The target is the transcription regulator AsnC/Lrp ligand binding domain-containing protein from unclassified Candidatus Bathyarchaeota, possibly just one domain of it.

Target sequence (residues unprefixed): MVSIAYILINMDIGKGSVLTEALKEIPEIKELYNVYGIYDYVVRVEAETIDQLKYIIAKKIRPLNHIKSTLTMIAIE

Starting antibody Fv (heavy chain H:, light chain L:, each numbered sequentially): VH: QVQLQQPGAELVKPGASVKLSCKASGYTFTNNFINWVKQRPGQGLEWIGNIVLAEGLTHYNEKFKNKATLTVDTSSSTAYMQLSSLTSDDSAVYYCANFWLREAYWGQGTLVTVSA VL: DIVMTQAAPSVPVTPGESVSISCRSSKSLVGSFGTSFVYWFLQRPGQSPQLLIYRASKRYSGVPDRFSGSGSGTAFTLRISRVEAEDVGVYYCLQDYSLSHTFGAGTKLELK

Here is the predicted structure of the unmutated complex.
């Protein structure tokens, strides 16, 4: 059983490759897309529970440099 | 630079509890996390768990879930691990460490001796 | 959960030789982008562990280039070329692929 979050990320101008490399260092990120639109990136995070998703976001994603804002969508079957 | 400061030793009696400290400096405390690692004399390293310092979120090794409790005091930039119901099997050096991505910082370890 | 196996508890070596230390995992440690989530640490006698290699193959800042890591999937190797006396200690692999991290049991490097 897998819990899923999609995180939409806006980032500082000109820092795309630095942020992309950092995101690829996170084992729970299963998909990463550079997107055209209001946000710059969409990442898919997978974990066993919703509490683990919150933990991963707080420990591994929120501390990354160059993130301007995020929107987190937790999938509820 | 990041420093993790731990007291050198603790002598405790069986059945008691002990609360080990790990003071972080040189980093913004709110952007940091602490792993706790056990090493019995002459033995290898065991990961106990970690805590996100800004939010107090924890993840534990199942083996230590009923032995260790991780907490944080953001006002003093200090992480704590409480070990309960101590036995001789709990006699070990306990490290706090921050190792994630391309960084690693280790405290000097606290030697816990459980002795009647 | 994930078991990390270092089959050799010790490896004797003559100074100047090259050696390899192996670590195997009970499941693949490769992420969706090809990264292998393995660390190598060295613990010298009487000291705290120190990082040598992260992400299976990347050398930590200040670590001599005679240390290198390789491997993917479930098999990982730390190679030490031209071993020196200061390389004595216990080498541990660690996986952080899962939230519950696990160390290998360690491999002691001993000079003959």
């Amino acid at each position: 059983m897998v819990s899923i979050a999609y995180i939409l990320i806006n980032m500082d101008i000109g820092k795309g490759s630095v942020l992309t490399e950092a995101l690829k260092e996170i084992p729970e990120i299963k998909e990463l897309y550079n997107v055209y639109g209001i946000y710059d990136y969409v990442v898919r995070v997978e974990a066993e529970t919703i509490d683990q998703l919150k933990y991963i976001i707080a420990k591994k994603i929120r501390p990354l440099n160059h993130i301007k804002s995020t929107l987190t969508m937790i999938a509820i079957e | 630079q990041v420093q993790l400061q731990q007291p050198g030793a603790e002598l405790v009696k069986p059945g008691a509890s002990v609360k080990l400290s790990c003071k972080a400096s040189g980093y913004t405390f709110t952007n940091n996390f602490i792993n706790w690692v056990k090493q019995r004399p002459g033995q290898g390293l065991e990961w106990i768990g970690n805590i996100v310092l800004a939010e107090g979120l924890t993840h534990y090794n199942e083996k230590f879930k009923n032995k260790a409790t991780l907490t944080v005091d953001t006002s003093s930039s200090t992480a704590y691990m409480q070990l309960s119901s101590l036995t001789s099997d709990d006699s070990a050096v306990y490290y706090c460490a921050n190792f994630w991505l391309r960084e690693a910082y280790w405290g000097q370890g606290t030697l816990v001796t459980v002795s009647a | 959960d994930i078991v990390m196996t270092q089959a050799a508890p010790s490896v004797p070596v003559t100074p100047g030789e090259s050696v390899s230390i192996s670590c195997r995992s009970s499941k693949s440690l490769v992420g969706s982008f090809g990264t292998s989530f393995v660390y190598w640490f060295l613990q010298r006698p009487g000291q705290s562990p120190q990082l040598l290699i992260y992400r299976a193959s990347k050398r930590y800042s200040g670590v001599p280039d005679r240390f290198s890591g390789s491997g993917s999937g479930t098999a990982f190797t730390l190679r030490i070329s031209r071993v020196e006396a200061e390389d004595v200690g216990v080498y541990y692999c660690l996986q952080d692929y899962s939230l519950s991290h696990t160390f290998g049991a360690g491999t002691k490097l001993e000079l003959k």

Every structure here is a prediction, and every statement about binding is inferred from those models, not measured.

## Mutant 1

L:R55→K leaves the modelled interaction about where it was. The arginine lies against target E25 and forms a salt bridge with it, while lysine keeps only the packing. The L:K58 bridge to E25 and the L:F37 contact with I26 also go, apparently at little cost. The starting design remains the baseline.

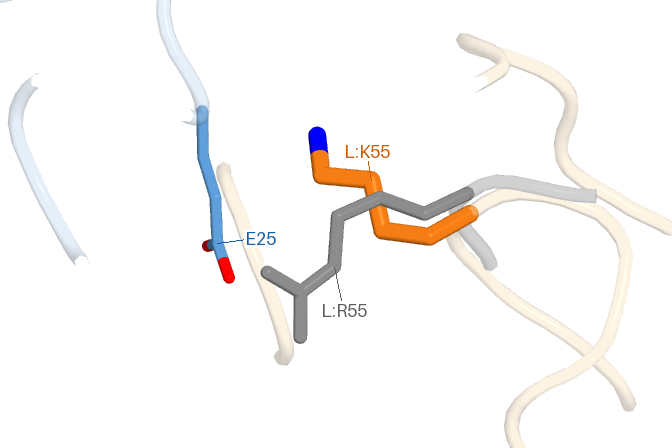
L:R55→K beside E25, with the old side chain gray, the new one orange and target residues blue. Throughout, dashed lines are the polar contacts of just the one model drawn; some don't hold up in repeat predictions, and the text doesn't count them.

## Mutant 2

Together, H:W100→D and L:Y97→V make no appreciable difference to the modelled interaction. Aspartate gives up the tryptophan's contact with K60, valine only grazes P27 and E28 where tyrosine rested on P27, and the L:K58 salt bridge disappears. The contacts don't explain why these losses are tolerated. Neither substitution is kept.

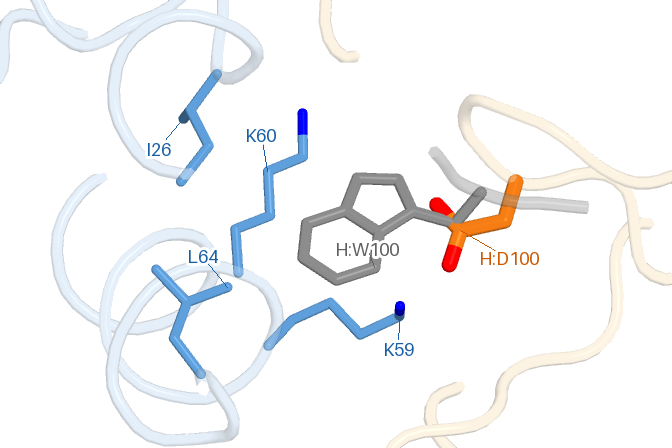
H:W100→D with target I26, K59, K60 and L64.

## Mutant 3

With H:L101→Q and L:R55→K, the modelled interaction gets stronger. Leucine in CDR-H3 sat against E25, whereas glutamine just brushes A22 and E25. Lysine again keeps the packing without the salt bridge. Since it was neutral alone, the glutamine probably matters, perhaps because an amide is a better neighbour for a carboxylate. This pair becomes the baseline.

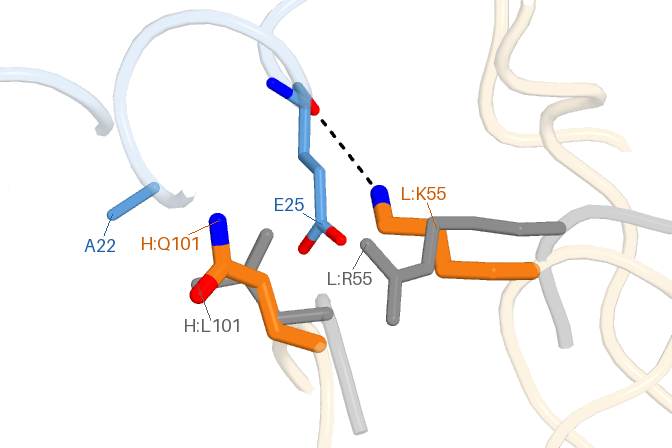
L:R55→K and H:L101→Q near target A22 and E25.

## Mutant 4

H:N31→L with H:L57→I weakens the modelled interaction. Leucine in CDR-H1 loses the asparagine's faint contact with P63. Isoleucine still lies against Y55, but across the interface L:L99 lets go of I56. Either substitution could be responsible, and both are dropped.

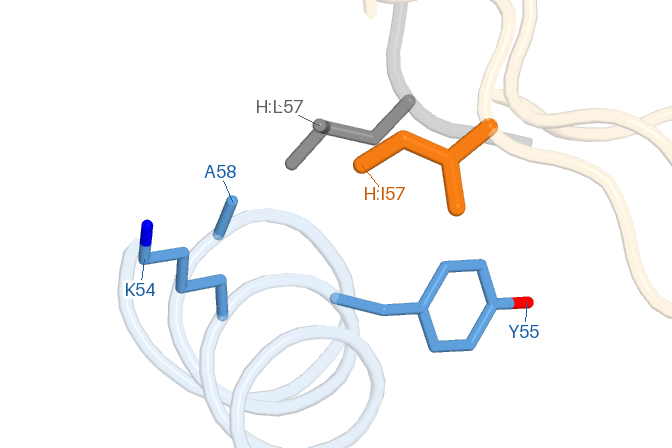
H:L57→I beside target K54, Y55 and A58.

## Mutant 5

The modelled interaction is much weaker with H:N31→V and L:F37→R, and the antibody can no longer be placed reliably. H:N31 was marginal, whereas L:F37 covered E25 and P27. Trading that ring for a flexible, charged side chain is the likelier cause, though it isn't tested alone. The baseline stands.

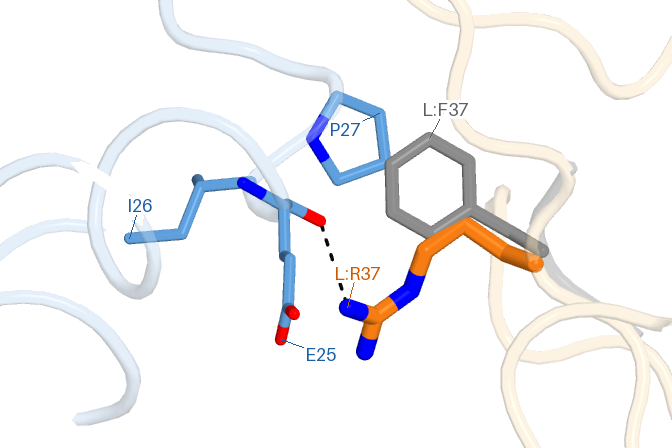
L:F37→R with target E25, I26 and P27.

## Mutant 6

H:N31→K on its own makes the modelled interaction much stronger. Lysine, like asparagine, only skims P63 at the rim of the site, so the contacts don't account for the gain. The substitution joins the baseline.

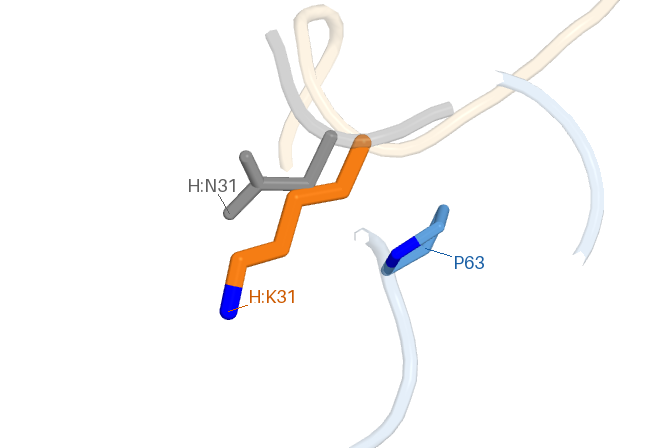
H:N31→K next to target P63.

## Mutant 7

Combining H:N50→R and H:E55→T in CDR-H2 leaves the modelled interaction far weaker. Arginine preserves the hydrogen bond and packing with Y55, but the pose shifts and H:V52 leaves A58. Threonine loses the glutamate's light contacts with A58 and R62. Extra bulk may contribute, as may a more positive loop facing a helix rich in lysine. Neither change is retained.

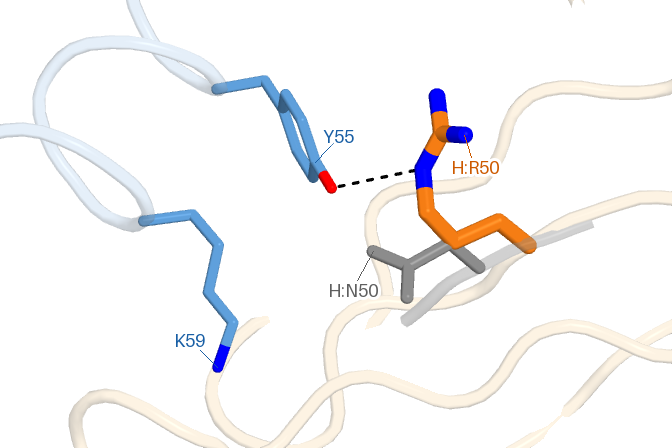
H:N50→R with target Y55 and K59.

## Mutant 8

After H:W100→F, the modelled interaction is essentially unchanged. Tryptophan spans I26 and K60, while the smaller ring holds only K60. Possibly in compensation, L:F37 picks up I26, L:F33 reaches K30, and H:Q101 hydrogen-bonds to the backbone of A22. The baseline keeps tryptophan.

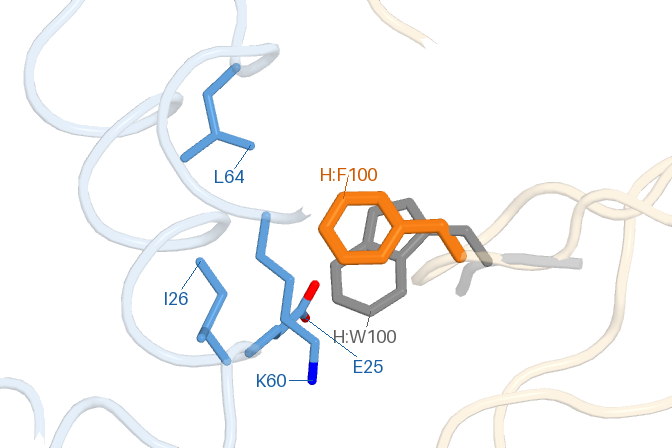
H:W100→F among target E25, I26, K60 and L64.

## Mutant 9

H:F33→L plus H:W100→S sharply weakens the modelled interaction. Leucine still meets K59, but serine reaches neither I26 nor K60. H:N50 loses its packing against Y55 and H:V52 leaves A58, although the light chain gains contacts with K30 and I26. The heavy chain's hold on the Y55 helix seems to loosen, and the pair is discarded.

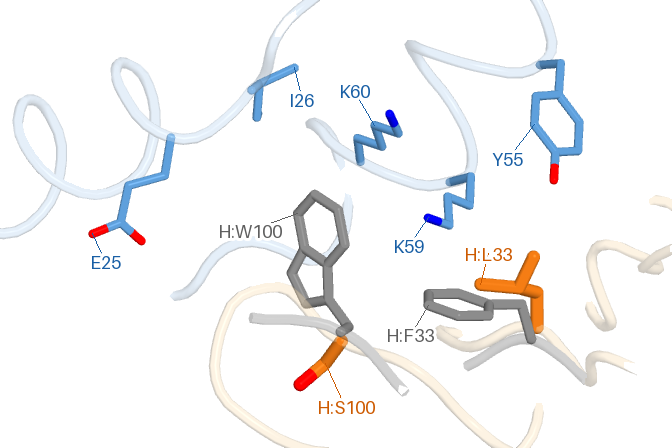
H:F33→L and H:W100→S with target E25, I26, Y55, K59 and K60.

## Mutant 10

With H:V52→H and L:L99→W, the modelled interaction gets far weaker, and no dependable binding mode emerges. The valine fitted against Y55, A58 and K59, and the leucine against Q52, Y55 and I56. Both replacements are bulkier and plausibly crowd this helix, but their effects can't be separated. Neither goes forward.

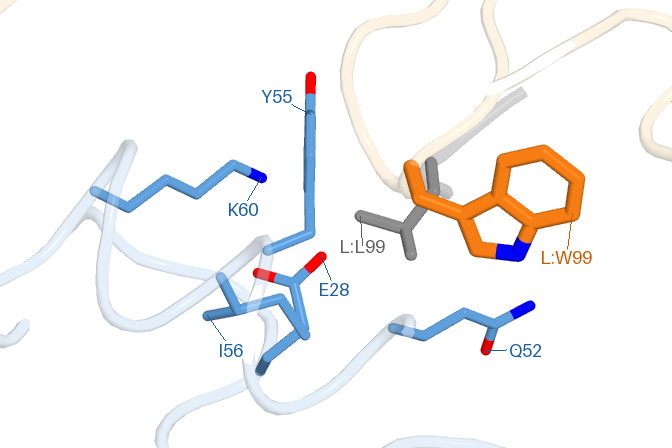
L:L99→W with target E28, Q52, Y55, I56 and K60.

## Mutant 11

The single substitution L:Y97→N greatly weakens the modelled interaction and leaves the pose uncertain. This CDR-L3 tyrosine rested on P27. Valine was tolerated here in mutant 2, albeit in a different background, so the need may be for nonpolar surface rather than a ring specifically. Tyrosine stays.

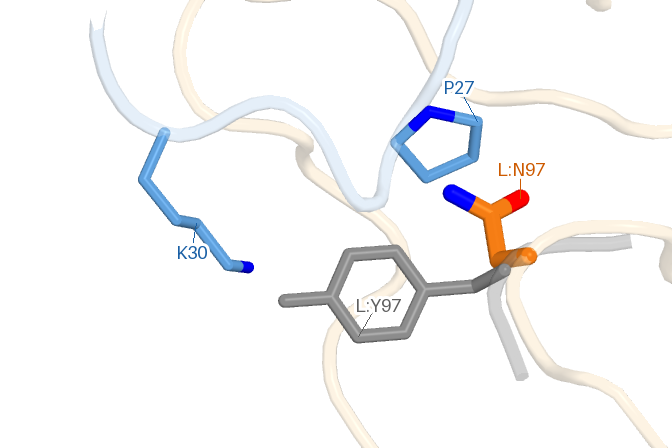
L:Y97→N near target P27 and K30.

## Mutant 12

The modelled interaction holds steady with H:W100→F and L:H101→D. Phenylalanine again keeps K60 and loses I26, and aspartate gives up the histidine's slight contact with K59 without forming a salt bridge. H:K31 settles onto P63, H:N50 onto K59, and H:Q101 bonds to the A22 backbone, all for no net gain. The baseline is unchanged.

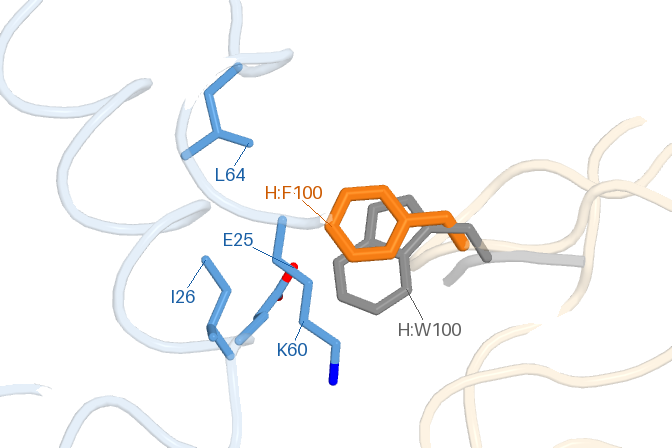
H:W100→F with target E25, I26, K60 and L64.

## Mutant 13

Pairing H:N50→Y with H:W100→H makes the modelled interaction much weaker, with no trustworthy placement. The baseline has asparagine hydrogen-bonded to Y55 and tryptophan against I26 and K60. Since H:W100 has tolerated other replacements, I suspect the bulky tyrosine more, though nothing isolates it. Both are set aside.

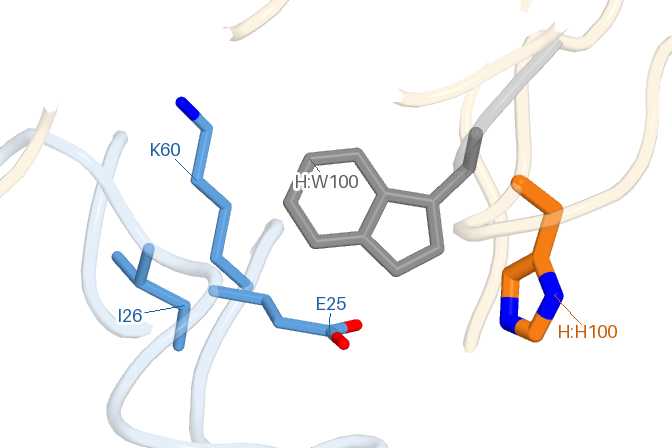
H:W100→H, laid onto the earlier design's pose, with target E25, I26 and K60.

## Mutant 14

H:W100→F with the reversion L:K55→R neither strengthens nor weakens the modelled interaction appreciably. Phenylalanine contacts K60 and L64, leaving I26 to L:F37. In the current baseline L:K55 both touches E25 and forms a salt bridge with it, and arginine retains the bridge. The two basic residues again look interchangeable, and the baseline stays.

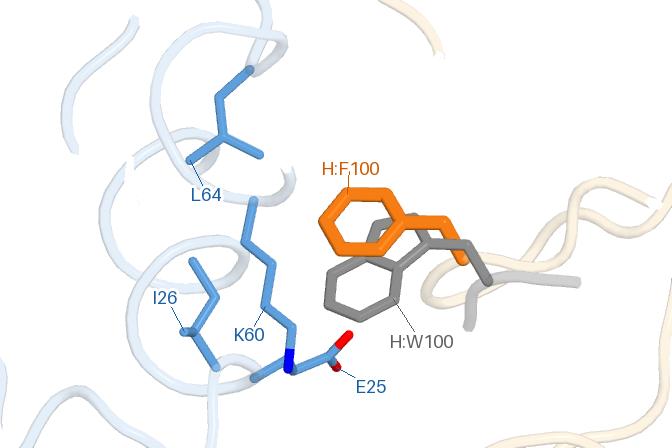
H:W100→F alongside target E25, I26, K60 and L64.

## Mutant 15

By itself, H:F33→L gives a far weaker modelled interaction. Phenylalanine lay against K59, but leucine meets Y55 instead. H:N50 and H:H59 lose their packing against Y55, and H:V52 loses A58. New contacts from H:W100 to K59 and from L:S32 to the K30 backbone don't compensate. The ring seems to keep CDR-H2 seated, and its loss could explain mutant 9 too. Phenylalanine is retained.

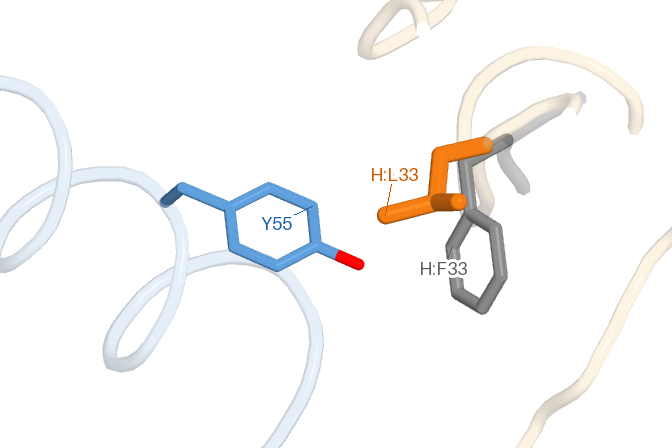
H:F33→L near target Y55, with the old binder laid onto the new pose.

## Mutant 16

L:T35→V and L:K55→L together strengthen the modelled interaction. Valine brushes E25 as well as K24, which threonine already grazed. Leucine keeps the packing against E25 but cannot form a salt bridge. L:K58 now supplies one, and L:F37 regains I26. Nonpolar cover with the charge provided nearby may suit this spot, though neither substitution can take sole credit. Both are kept.

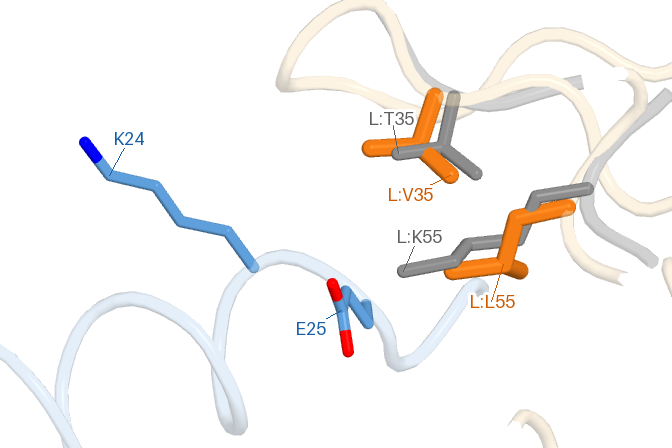
L:K55→L and L:T35→V beside target K24 and E25.

## What the target wants

Mutant 16 is the best design overall, with a confidently modelled interface and a predicted interaction much stronger than at the start. It carries H:N31→K, H:L101→Q, L:T35→V and L:R55→L.

Final sequence: VH: QVQLQQPGAELVKPGASVKLSCKASGYTFTKNFINWVKQRPGQGLEWIGNIVLAEGLTHYNEKFKNKATLTVDTSSSTAYMQLSSLTSDDSAVYYCANFWQREAYWGQGTLVTVSA VL: DIVMTQAAPSVPVTPGESVSISCRSSKSLVGSFGVSFVYWFLQRPGQSPQLLIYLASKRYSGVPDRFSGSGSGTAFTLRISRVEAEDVGVYYCLQDYSLSHTFGAGTKLELK

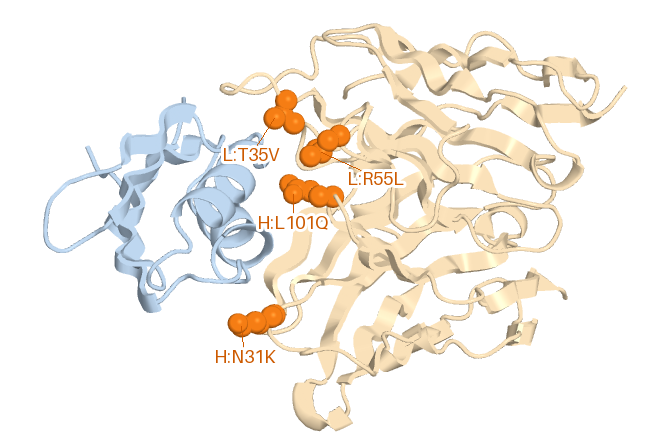
The final complex, with the target pale blue, the binder pale orange and side chains that differ from the start as orange spheres.

The predictions favor a close fit on two patches. On the helix running from Q52 to K60, they favor an aromatic ring at H:F33 against K59, a compact hydrogen-bonding side chain at H:N50 for Y55, and modest aliphatic ones at H:V52 and L:L99. H:L57 and H:H59 also cover Y55, and H:E55 pairs with nearby R62. At the rim, lysine is preferred to asparagine at H:31, for reasons the contacts don't reveal.

On the stretch from K24 to L32, the models favor nonpolar surface from L:F33, L:F37 and L:Y97, the latter two covering P27. E25 takes salt bridges from H:R102 and L:K58, a backbone hydrogen bond from H:Q101, and packing from L:L55, which need not be charged. H:W100, against I26 and K60, can be phenylalanine equally well.

The clearest things to avoid are leucine at H:33 and asparagine at L:97. Extra bulk at H:50, H:52 or L:99, and arginine at L:37, also look unfavorable in the predictions, though each is seen only alongside another substitution.